Reading a minibinder's interface with a DUF3806 protein

The target is a DUF3806 domain-containing protein from Bacteroidota: MNHQKTSTELLEIKSEMIDYALEVGNIFEFELDFSDESIKNVEKILSEIHQEYERTKNEEGLNGIAIQFGFYIMEVIERNHGKAWIERNHESFGENSFPFFWNGATLFPIGWCQKRIFDGSDDNVWIKYQILVLEKRTE

The starting design is an 85-residue minibinder: MSAKELAELLIKQEEEGVDPRVFHKTAVAFYEKVKKLPGKENEKLAREAKRLIYQMAYGKPVTEIIKSIAKVAREFLESPGGRNS

Co-folded model of the target and the binder:
Amino acid sequence: MNHQKTSTELLEIKSEMIDYALEVGNIFEFELDFSDESIKNVEKILSEIHQEYERTKNEEGLNGIAIQFGFYIMEVIERNHGKAWIERNHESFGENSFPFFWNGATLFPIGWCQKRIFDGSDDNVWIKYQILVLEKRTE
Amino acid sequence: MSAKELAELLIKQEEEGVDPRVFHKTAVAFYEKVKKLPGKENEKLAREAKRLIYQMAYGKPVTEIIKSIAKVAREFLESPGGRNS
Repeated sequence: MNHQKTSTELLEIKSEMIDYALEVGNIFEFELDFSDESIKNVEKILSEIHQEYERTKNEEGLNGIAIQFGFYIMEVIERNHGKAWIERNHESFGENSFPFFWNGATLFPIGWCQKRIFDGSDDNVWIKYQILVLEKRTE
Repeated sequence: MSAKELAELLIKQEEEGVDPRVFHKTAVAFYEKVKKLPGKENEKLAREAKRLIYQMAYGKPVTEIIKSIAKVAREFLESPGGRNS
């Protein structure tokens, strides 16, 4: 028997991370309204953060940004495309990987944001969202 | 509040050890004021403040970031723009 439910602890973490993401969105002056279209704004924010990372090579705090926007993306998916749940760990991706189980798939939105921040525009988050979420949603 | 008053508040908050959430809100307000001020020094300070603010990451000790923002606030107050604002 399988428990497809996010723990209370993880729900509290998600809520706090989303609050931080919204404040970052405000600083960058991009609207984060939990619509599918707002993922374009996440991409724009992460593009600017990547550019500053390339200039400074200062990675301090940037994994935290990836966590914050990863949980924001999870919430956008849940609000618009059906129920999901989060676990803390994954067999293959390890401790604190926060797998997101939605629509029969396992997604890692934190990882999408990490690659965008550190690896650059080849890891476009809006494109991943279109392919992995919008094209996979049930009609 | 002015950029000068917000810089002074940030320094006080860092010294007193306030809740990081409270400090964060003050830092955002400071950034919002400084980014509108003219001059290359203010542009540099605003960019640094912006970066430090978004680097205040979830779940980690942010003490060093708070100290760094307080340092930006001190630099602002010591600059010509800060003394005249």

The site is mostly helical. Target residues V24, I27, F28, I49, L62 and I65 form a hydrophobic patch, accompanied by Y20, Q68 and the acidic E23, E29, E48, E52 and E60. The binder meets it with its second and third helices.

All structures and changes in binding described here are computed, not measured. Each trial makes one or more swaps in the parent sequence, meaning the best binder so far.

Problem: Does I53L strengthen the binder's hold on the target?

Solution: No, predicted binding stays roughly where it was. In helix 3, either isoleucine or leucine rests against target I27, although binder Y54 loses touch with target L62 after the swap. These similar hydrophobic side chains seem to serve equally well, and the parent sequence keeps I53.

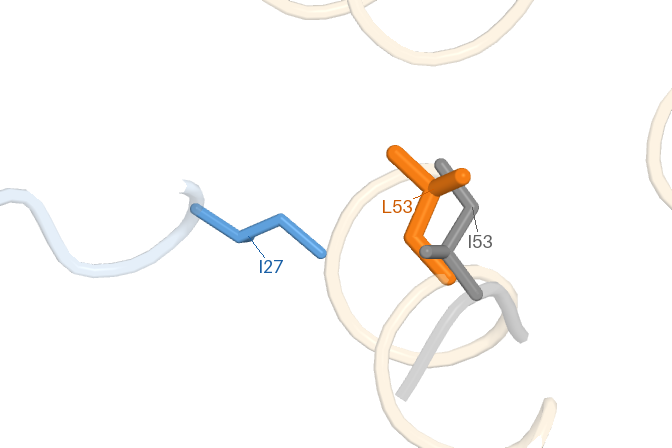
I53L beside target I27, with the old side chain gray, the new one orange and the target blue. These views use one predicted model apiece and draw its polar contacts as dashes; the text counts only contacts that most of the models share.

Problem: Is the design a worse binder than the parent sequence after E32K/P61D?

Solution: No, it is predicted to bind better, and both swaps are carried forward. Binder E32, in helix 2, puts a negative charge near target E29, whereas lysine only grazes target N26 and E29. Loop position 61 has no lasting target contact before or after, and binder H24 gains packing against target E23. Relief of charge repulsion is a plausible cause, but neither swap is tested alone.

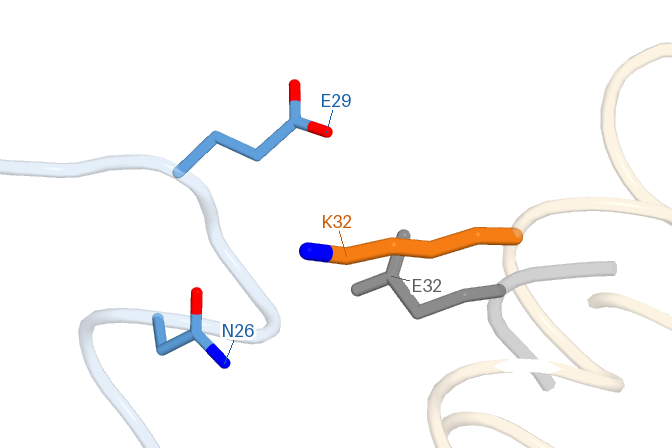
E32K beside target N26 and E29.

Problem: True or false: G59Y makes the design a weaker binder.

Solution: True, it becomes far weaker in the prediction, so G59 stays. This loop glycine lightly brushes target Y20 and Q68, and with tyrosine the binder cannot be placed reliably. The loop may lack room for a large ring.

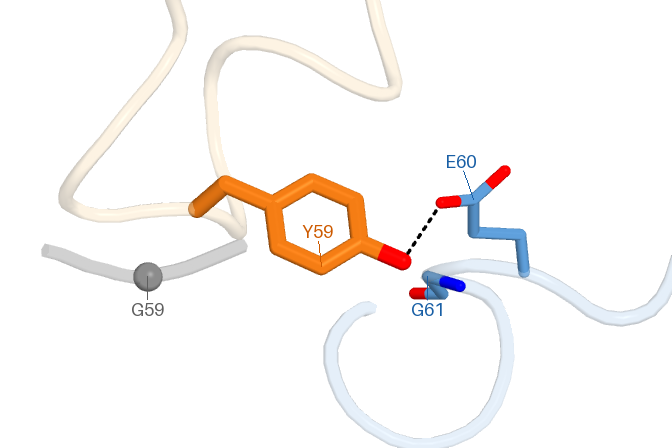
G59Y with target E60 and G61.

Problem: Could you tell me whether R47Y improves affinity for the target?

Solution: No, predicted affinity drops sharply, and the swap is discarded. Binder R47, in helix 3, lies against target E52 and R55. Tyrosine removes a positive charge close to target R55, yet yields no dependable model of the complex. Arginine's attraction to the acidic surroundings may outweigh that repulsion.

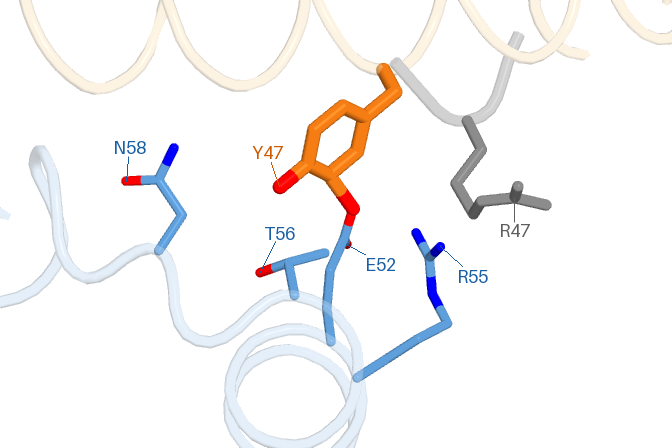
R47Y with target E52, R55, T56 and N58.

Problem: Does Y58L tighten the binder's grip on the target?

Solution: No, modelled binding gets much weaker, and Y58 remains. In the parent sequence, this ring at the end of helix 3 sits against target G61 and G64. The leucine variant has no clear docking arrangement. Its branched side chain may fit poorly against a surface made largely of backbone.

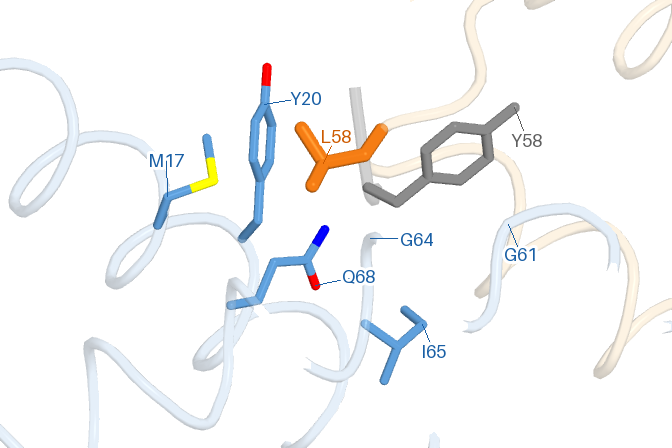
Y58L with target M17, Y20, G61, G64, I65 and Q68.

Problem: Does the design bind worse than the parent sequence after R47P?

Solution: Yes, it is predicted to bind far worse, and proline is rejected. The arginine that meets target E52 and R55 is gone, and the binder's placement becomes uncertain. Proline also lacks the backbone NH that a helix uses for hydrogen bonding, so it may disturb helix 3.

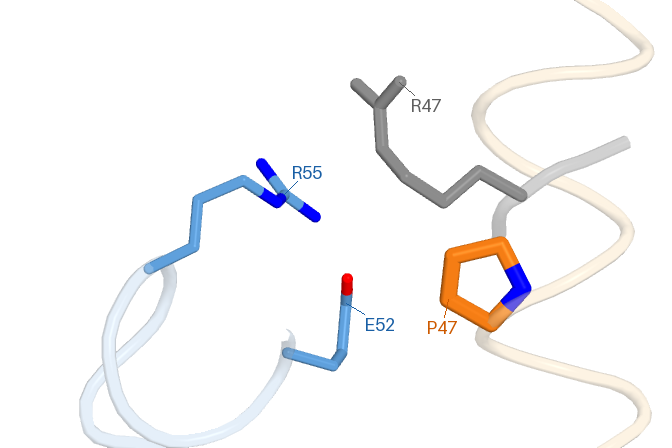
R47P laid onto the parent sequence's pose, beside target E52 and R55.

Problem: True or false: K32R weakens binding to the target.

Solution: False; computed binding barely shifts, and K32 stays. Where lysine only skims target N26 and E29, arginine hydrogen-bonds to both the side chain and backbone of N26. Meanwhile, binder Y54 loses its contact with target V24. Added hydrogen bonds need not bring a gain, perhaps because they replace bonds to water.

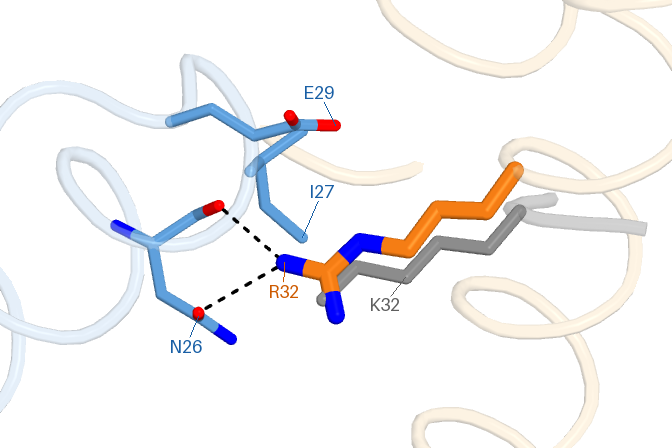
K32R with target N26, I27 and E29.

Problem: Would you say that Y58F improves the binder's affinity?

Solution: No, predicted affinity is steady, and the parent sequence is unchanged. Phenylalanine gives up tyrosine's packing against target G61 and G64 for a glancing contact with target Q68, while binder Y54 loses target V24. This suggests that tyrosine's hydroxyl and packing at position 58 bring little net benefit.

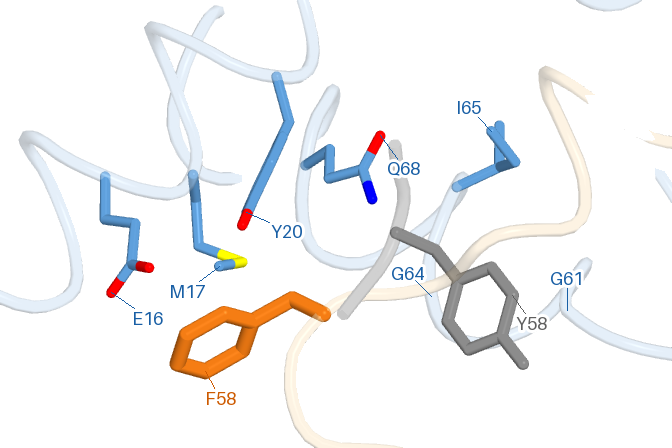
Y58F with target residues including Y20, G61, G64 and Q68.

Problem: Does R51N strengthen how the binder holds onto the target?

Solution: No, binding is expected to get much weaker, so R51 is retained. This helix 3 arginine leans on target E52, and the asparagine variant finds no convincing position on the target. Being short and neutral, asparagine probably offers neither the reach nor the charge that suits this acidic spot.

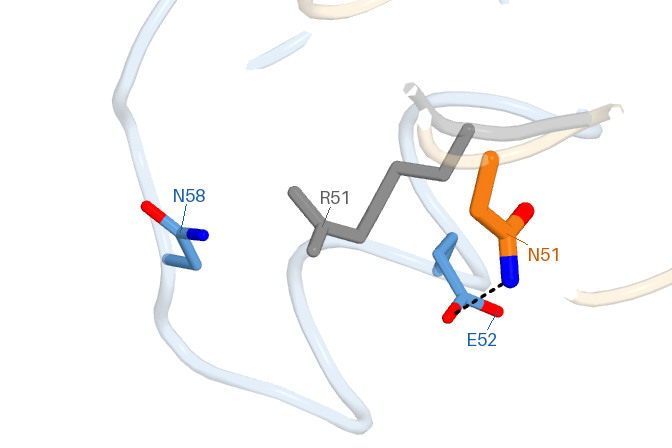
R51N with target E52 and N58.

Problem: Is the R47H variant a worse binder than the parent sequence?

Solution: Yes, it binds far worse in the model and is set aside. Arginine reaches target E52 and R55, but with histidine the complex is too uncertain to assign contacts. Histidine is shorter and mostly uncharged at neutral pH, which may make it a poor substitute.

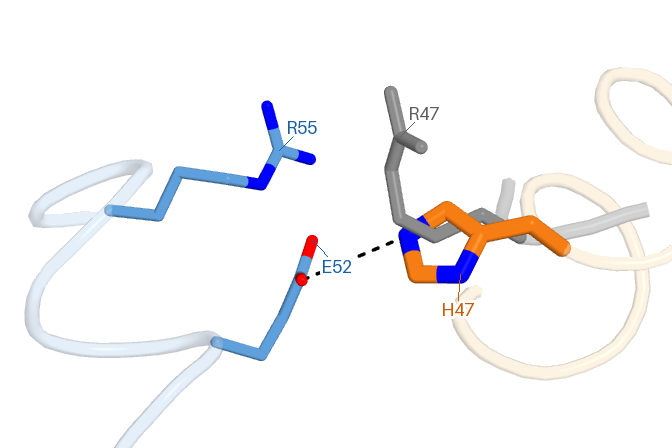
R47H with target E52 and R55.

Problem: True or false: A57I makes the design a weaker binder.

Solution: False; its predicted binding hardly moves, and the swap is not kept. Binder A57, in helix 3, makes a backbone hydrogen bond to target Q68. Isoleucine instead packs against target Y20, E23, V24 and I27. Binder Q55 gains a hydrogen bond to target N58, but binder R51 nears the like-charged target R55, and binder H24 and Y54 lose packing against target E23 and V24, respectively. The gains and losses may cancel.

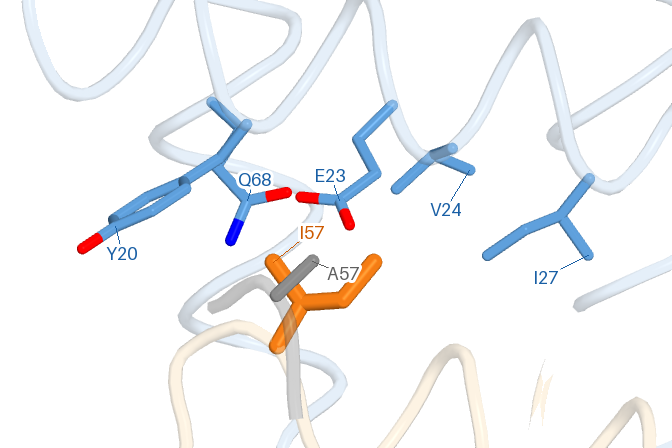
A57I with target Y20, E23, V24, I27 and Q68.

Problem: Please tell me whether K50I improves affinity for the target.

Solution: No, computed affinity falls steeply, and K50 stays. This helix 3 lysine packs against target I27 and F28 while its charged tip forms a salt bridge with target E48. Isoleucine leaves the binding arrangement unresolved. The position appears to need lysine's pairing of a long hydrocarbon stem with a positive charge.

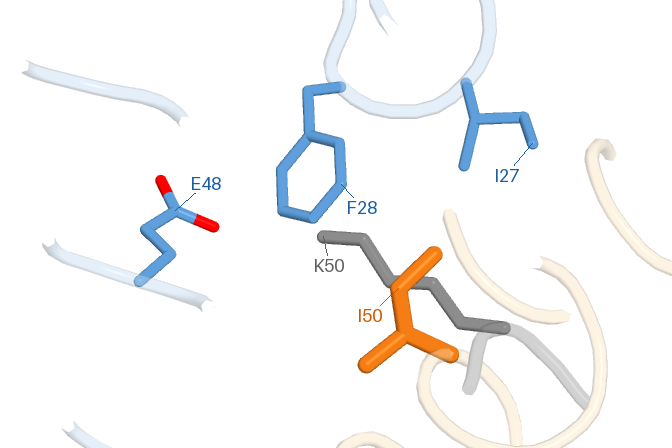
K50I with target I27, F28 and E48.

Problem: Does I53A/A57L strengthen the binder's hold?

Solution: No, predicted binding gets weaker, and the pair is dropped. Alanine at 53 scarcely reaches target I27, which isoleucine packs against. Leucine at 57 meets target Y20 and E23 but lacks the backbone bond to target Q68. Binder Y31 and K32 gain hydrogen bonds to the target backbone, and K32 settles against target E29, while binder K50 loses target I27 and binder Y54 loses target V24. Poorer cover of target I27 may be the cost, though this trial cannot separate the swaps.

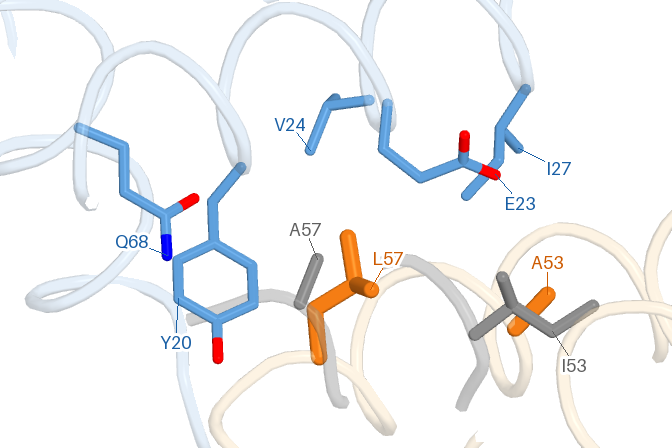
I53A/A57L with target Y20, E23, V24, I27 and Q68.

Problem: Is the binder worse than the parent sequence after R47Q?

Solution: Yes, it is expected to bind much worse, so arginine stays. Glutamine is flexible, polar and comfortable in a helix, yet putting it opposite target E52 and R55 gives no trustworthy complex. Polarity alone seems unable to replace arginine's length and charge.

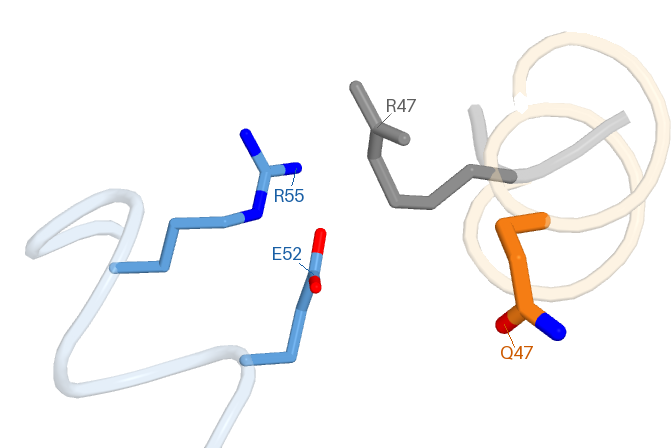
R47Q with target E52 and R55.

Problem: True or false: Y54A weakens the binder.

Solution: True, modelled binding becomes far weaker, and Y54 is kept. From helix 3, its ring nestles among target V24, F28, I49, L62 and I65. With alanine, no reliable bound structure emerges, probably because a methyl group leaves most of this hydrophobic patch uncovered.

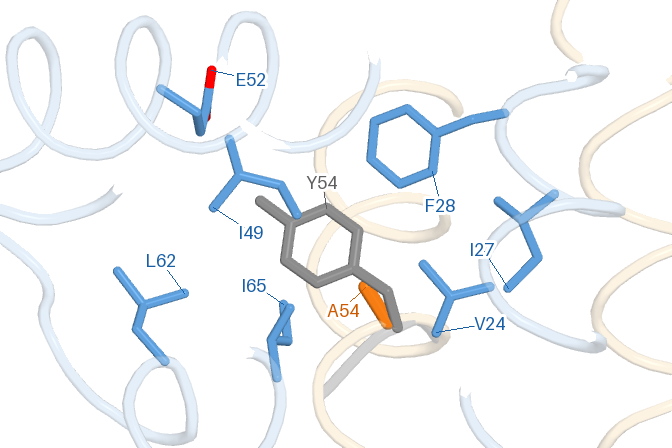
Y54A with target residues including V24, F28, I49, L62 and I65.

Problem: Could you tell me whether Y58G improves the binder's affinity?

Solution: Yes, predicted affinity improves greatly, and G58 enters the parent sequence. The ring's packing against target G61 and G64 gives way to faint contacts with target G61, G64, I65 and Q68. Binder Q55 gains a hydrogen bond to target N58, although binder R51 approaches the positive target R55 and binder Y54 loses target V24.

Having no side chain may let the helix end seat more comfortably. On that reading, the flat rings of tyrosine and phenylalanine are tolerated, branched leucine is awkward, and glycine fits best. The contacts alone do not explain so large a gain.

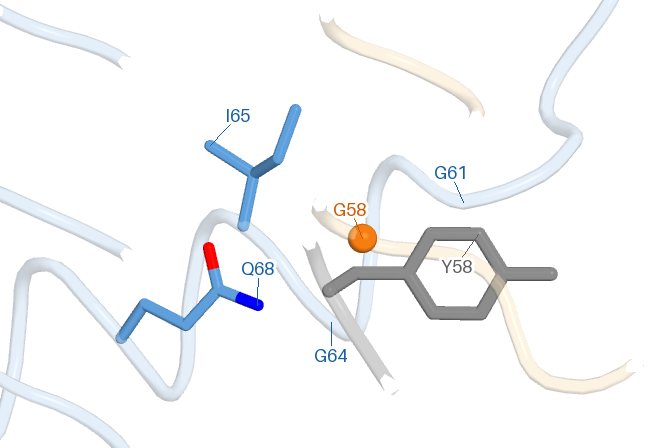
Y58G with target G61, G64, I65 and Q68.

Problem: Does R21K/R47W strengthen binding to the target?

Solution: No, computed binding gets far weaker, and neither swap is kept. Binder R21, in helix 2, forms a salt bridge with target E23, and binder R47 rests on target E52. The variant cannot be positioned with any certainty. Lysine preserves the charge at 21 and other swaps at 47 fare badly, so tryptophan is the likelier cause, though it is not isolated.

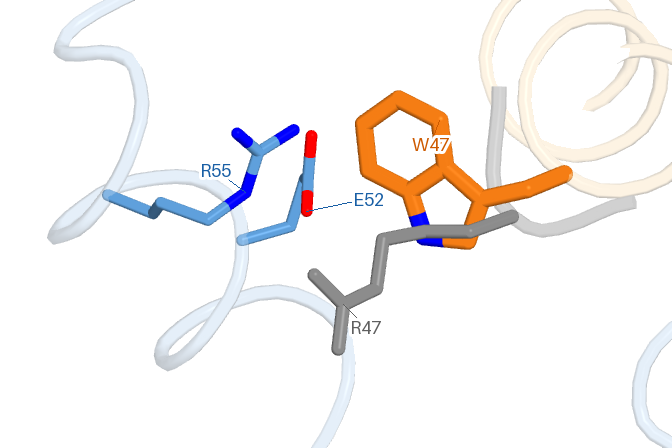
R47W with target E52 and R55.

Problem: Is the design a worse binder than the parent sequence after A57L?

Solution: No, it is predicted to bind better, and L57 is carried forward. Leucine keeps alanine's backbone hydrogen bond to target Q68 and adds packing against target Y20, E23 and V24. Binder R51 gains contact with target T56, while binder K32 loses a hydrogen bond to target N26.

Filling this space while preserving the backbone bond may explain the gain, since A57I and I53A/A57L both lose that bond. Those variants also carry binder Y58, however, so the comparison is imperfect.

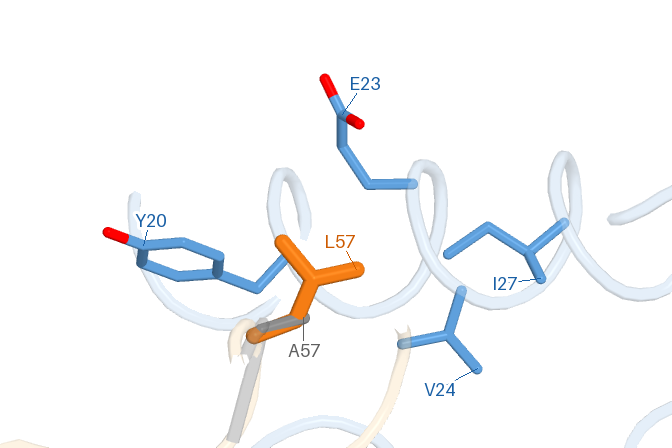
A57L with target Y20, E23, V24 and I27.

Problem: True or false: G59S makes the design a weaker binder.

Solution: False; predicted binding barely changes, and G59 stays. The loop glycine just brushes target G61, whereas serine hydrogen-bonds to target E60, and binder K32 regains its bond to target N26. The loop seems to accept a small side chain more readily than tyrosine, but the added bonds bring no clear advantage.

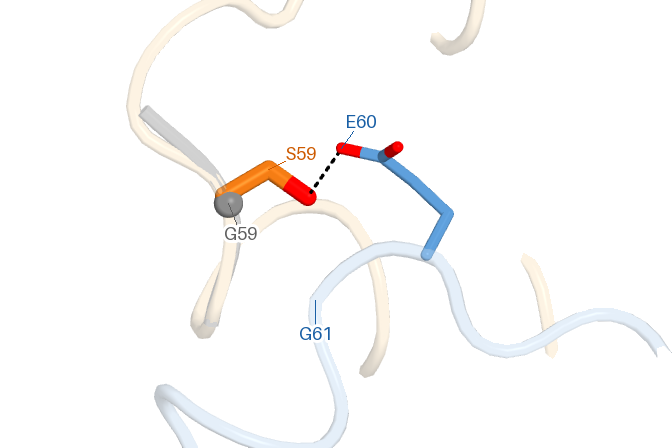
G59S with target E60 and G61.

The best design overall carries E32K/A57L/Y58G/P61D and is predicted to bind far better than the start, with a confidently modelled interface: MSAKELAELLIKQEEEGVDPRVFHKTAVAFYKKVKKLPGKENEKLAREAKRLIYQMLGGKDVTEIIKSIAKVAREFLESPGGRNS

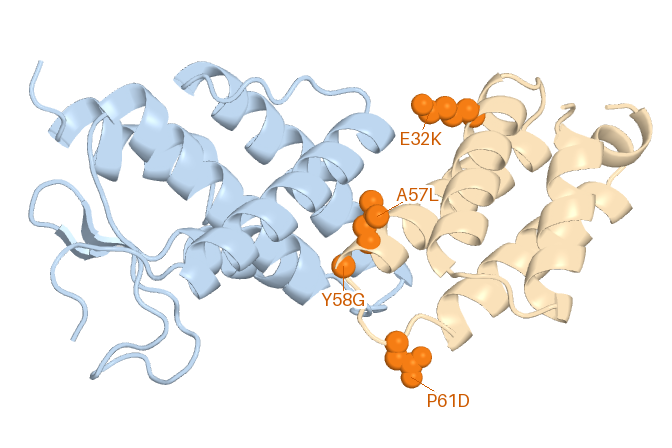
The final complex, with the target pale blue, the binder pale orange and the side chains changed by E32K/A57L/Y58G/P61D as orange spheres.

For this target, the predictions favor an interface carried by binder helix 3. At its center, a large aromatic side chain, binder Y54, covers target F28, I49, L62 and I65. Isoleucine or leucine at 53 covers target I27, and leucine at 57 reaches target Y20, E23 and V24 while keeping the backbone bond to target Q68. Glycine is the preferred residue of those tried at 58, and glycine or serine suits 59.

Around that center, the predictions favor long, positive side chains: arginine at binder positions 47 and 51, near target E52 and T56, and lysine at 50, paired with target E48. Binder K35 pairs with target E29, and binder Q55 and I65 contact target E60, though these positions are untested. Lysine and arginine serve about equally at binder position 32, where leaving glutamate behind helps in combination with P61D.

The swaps to avoid, by these predictions, are those that replace binder R47, trade K50 or R51 for shorter neutral residues, strip the ring from Y54, or put leucine at 58 or a bulky ring at 59. Shrinking binder I53 is also suspect.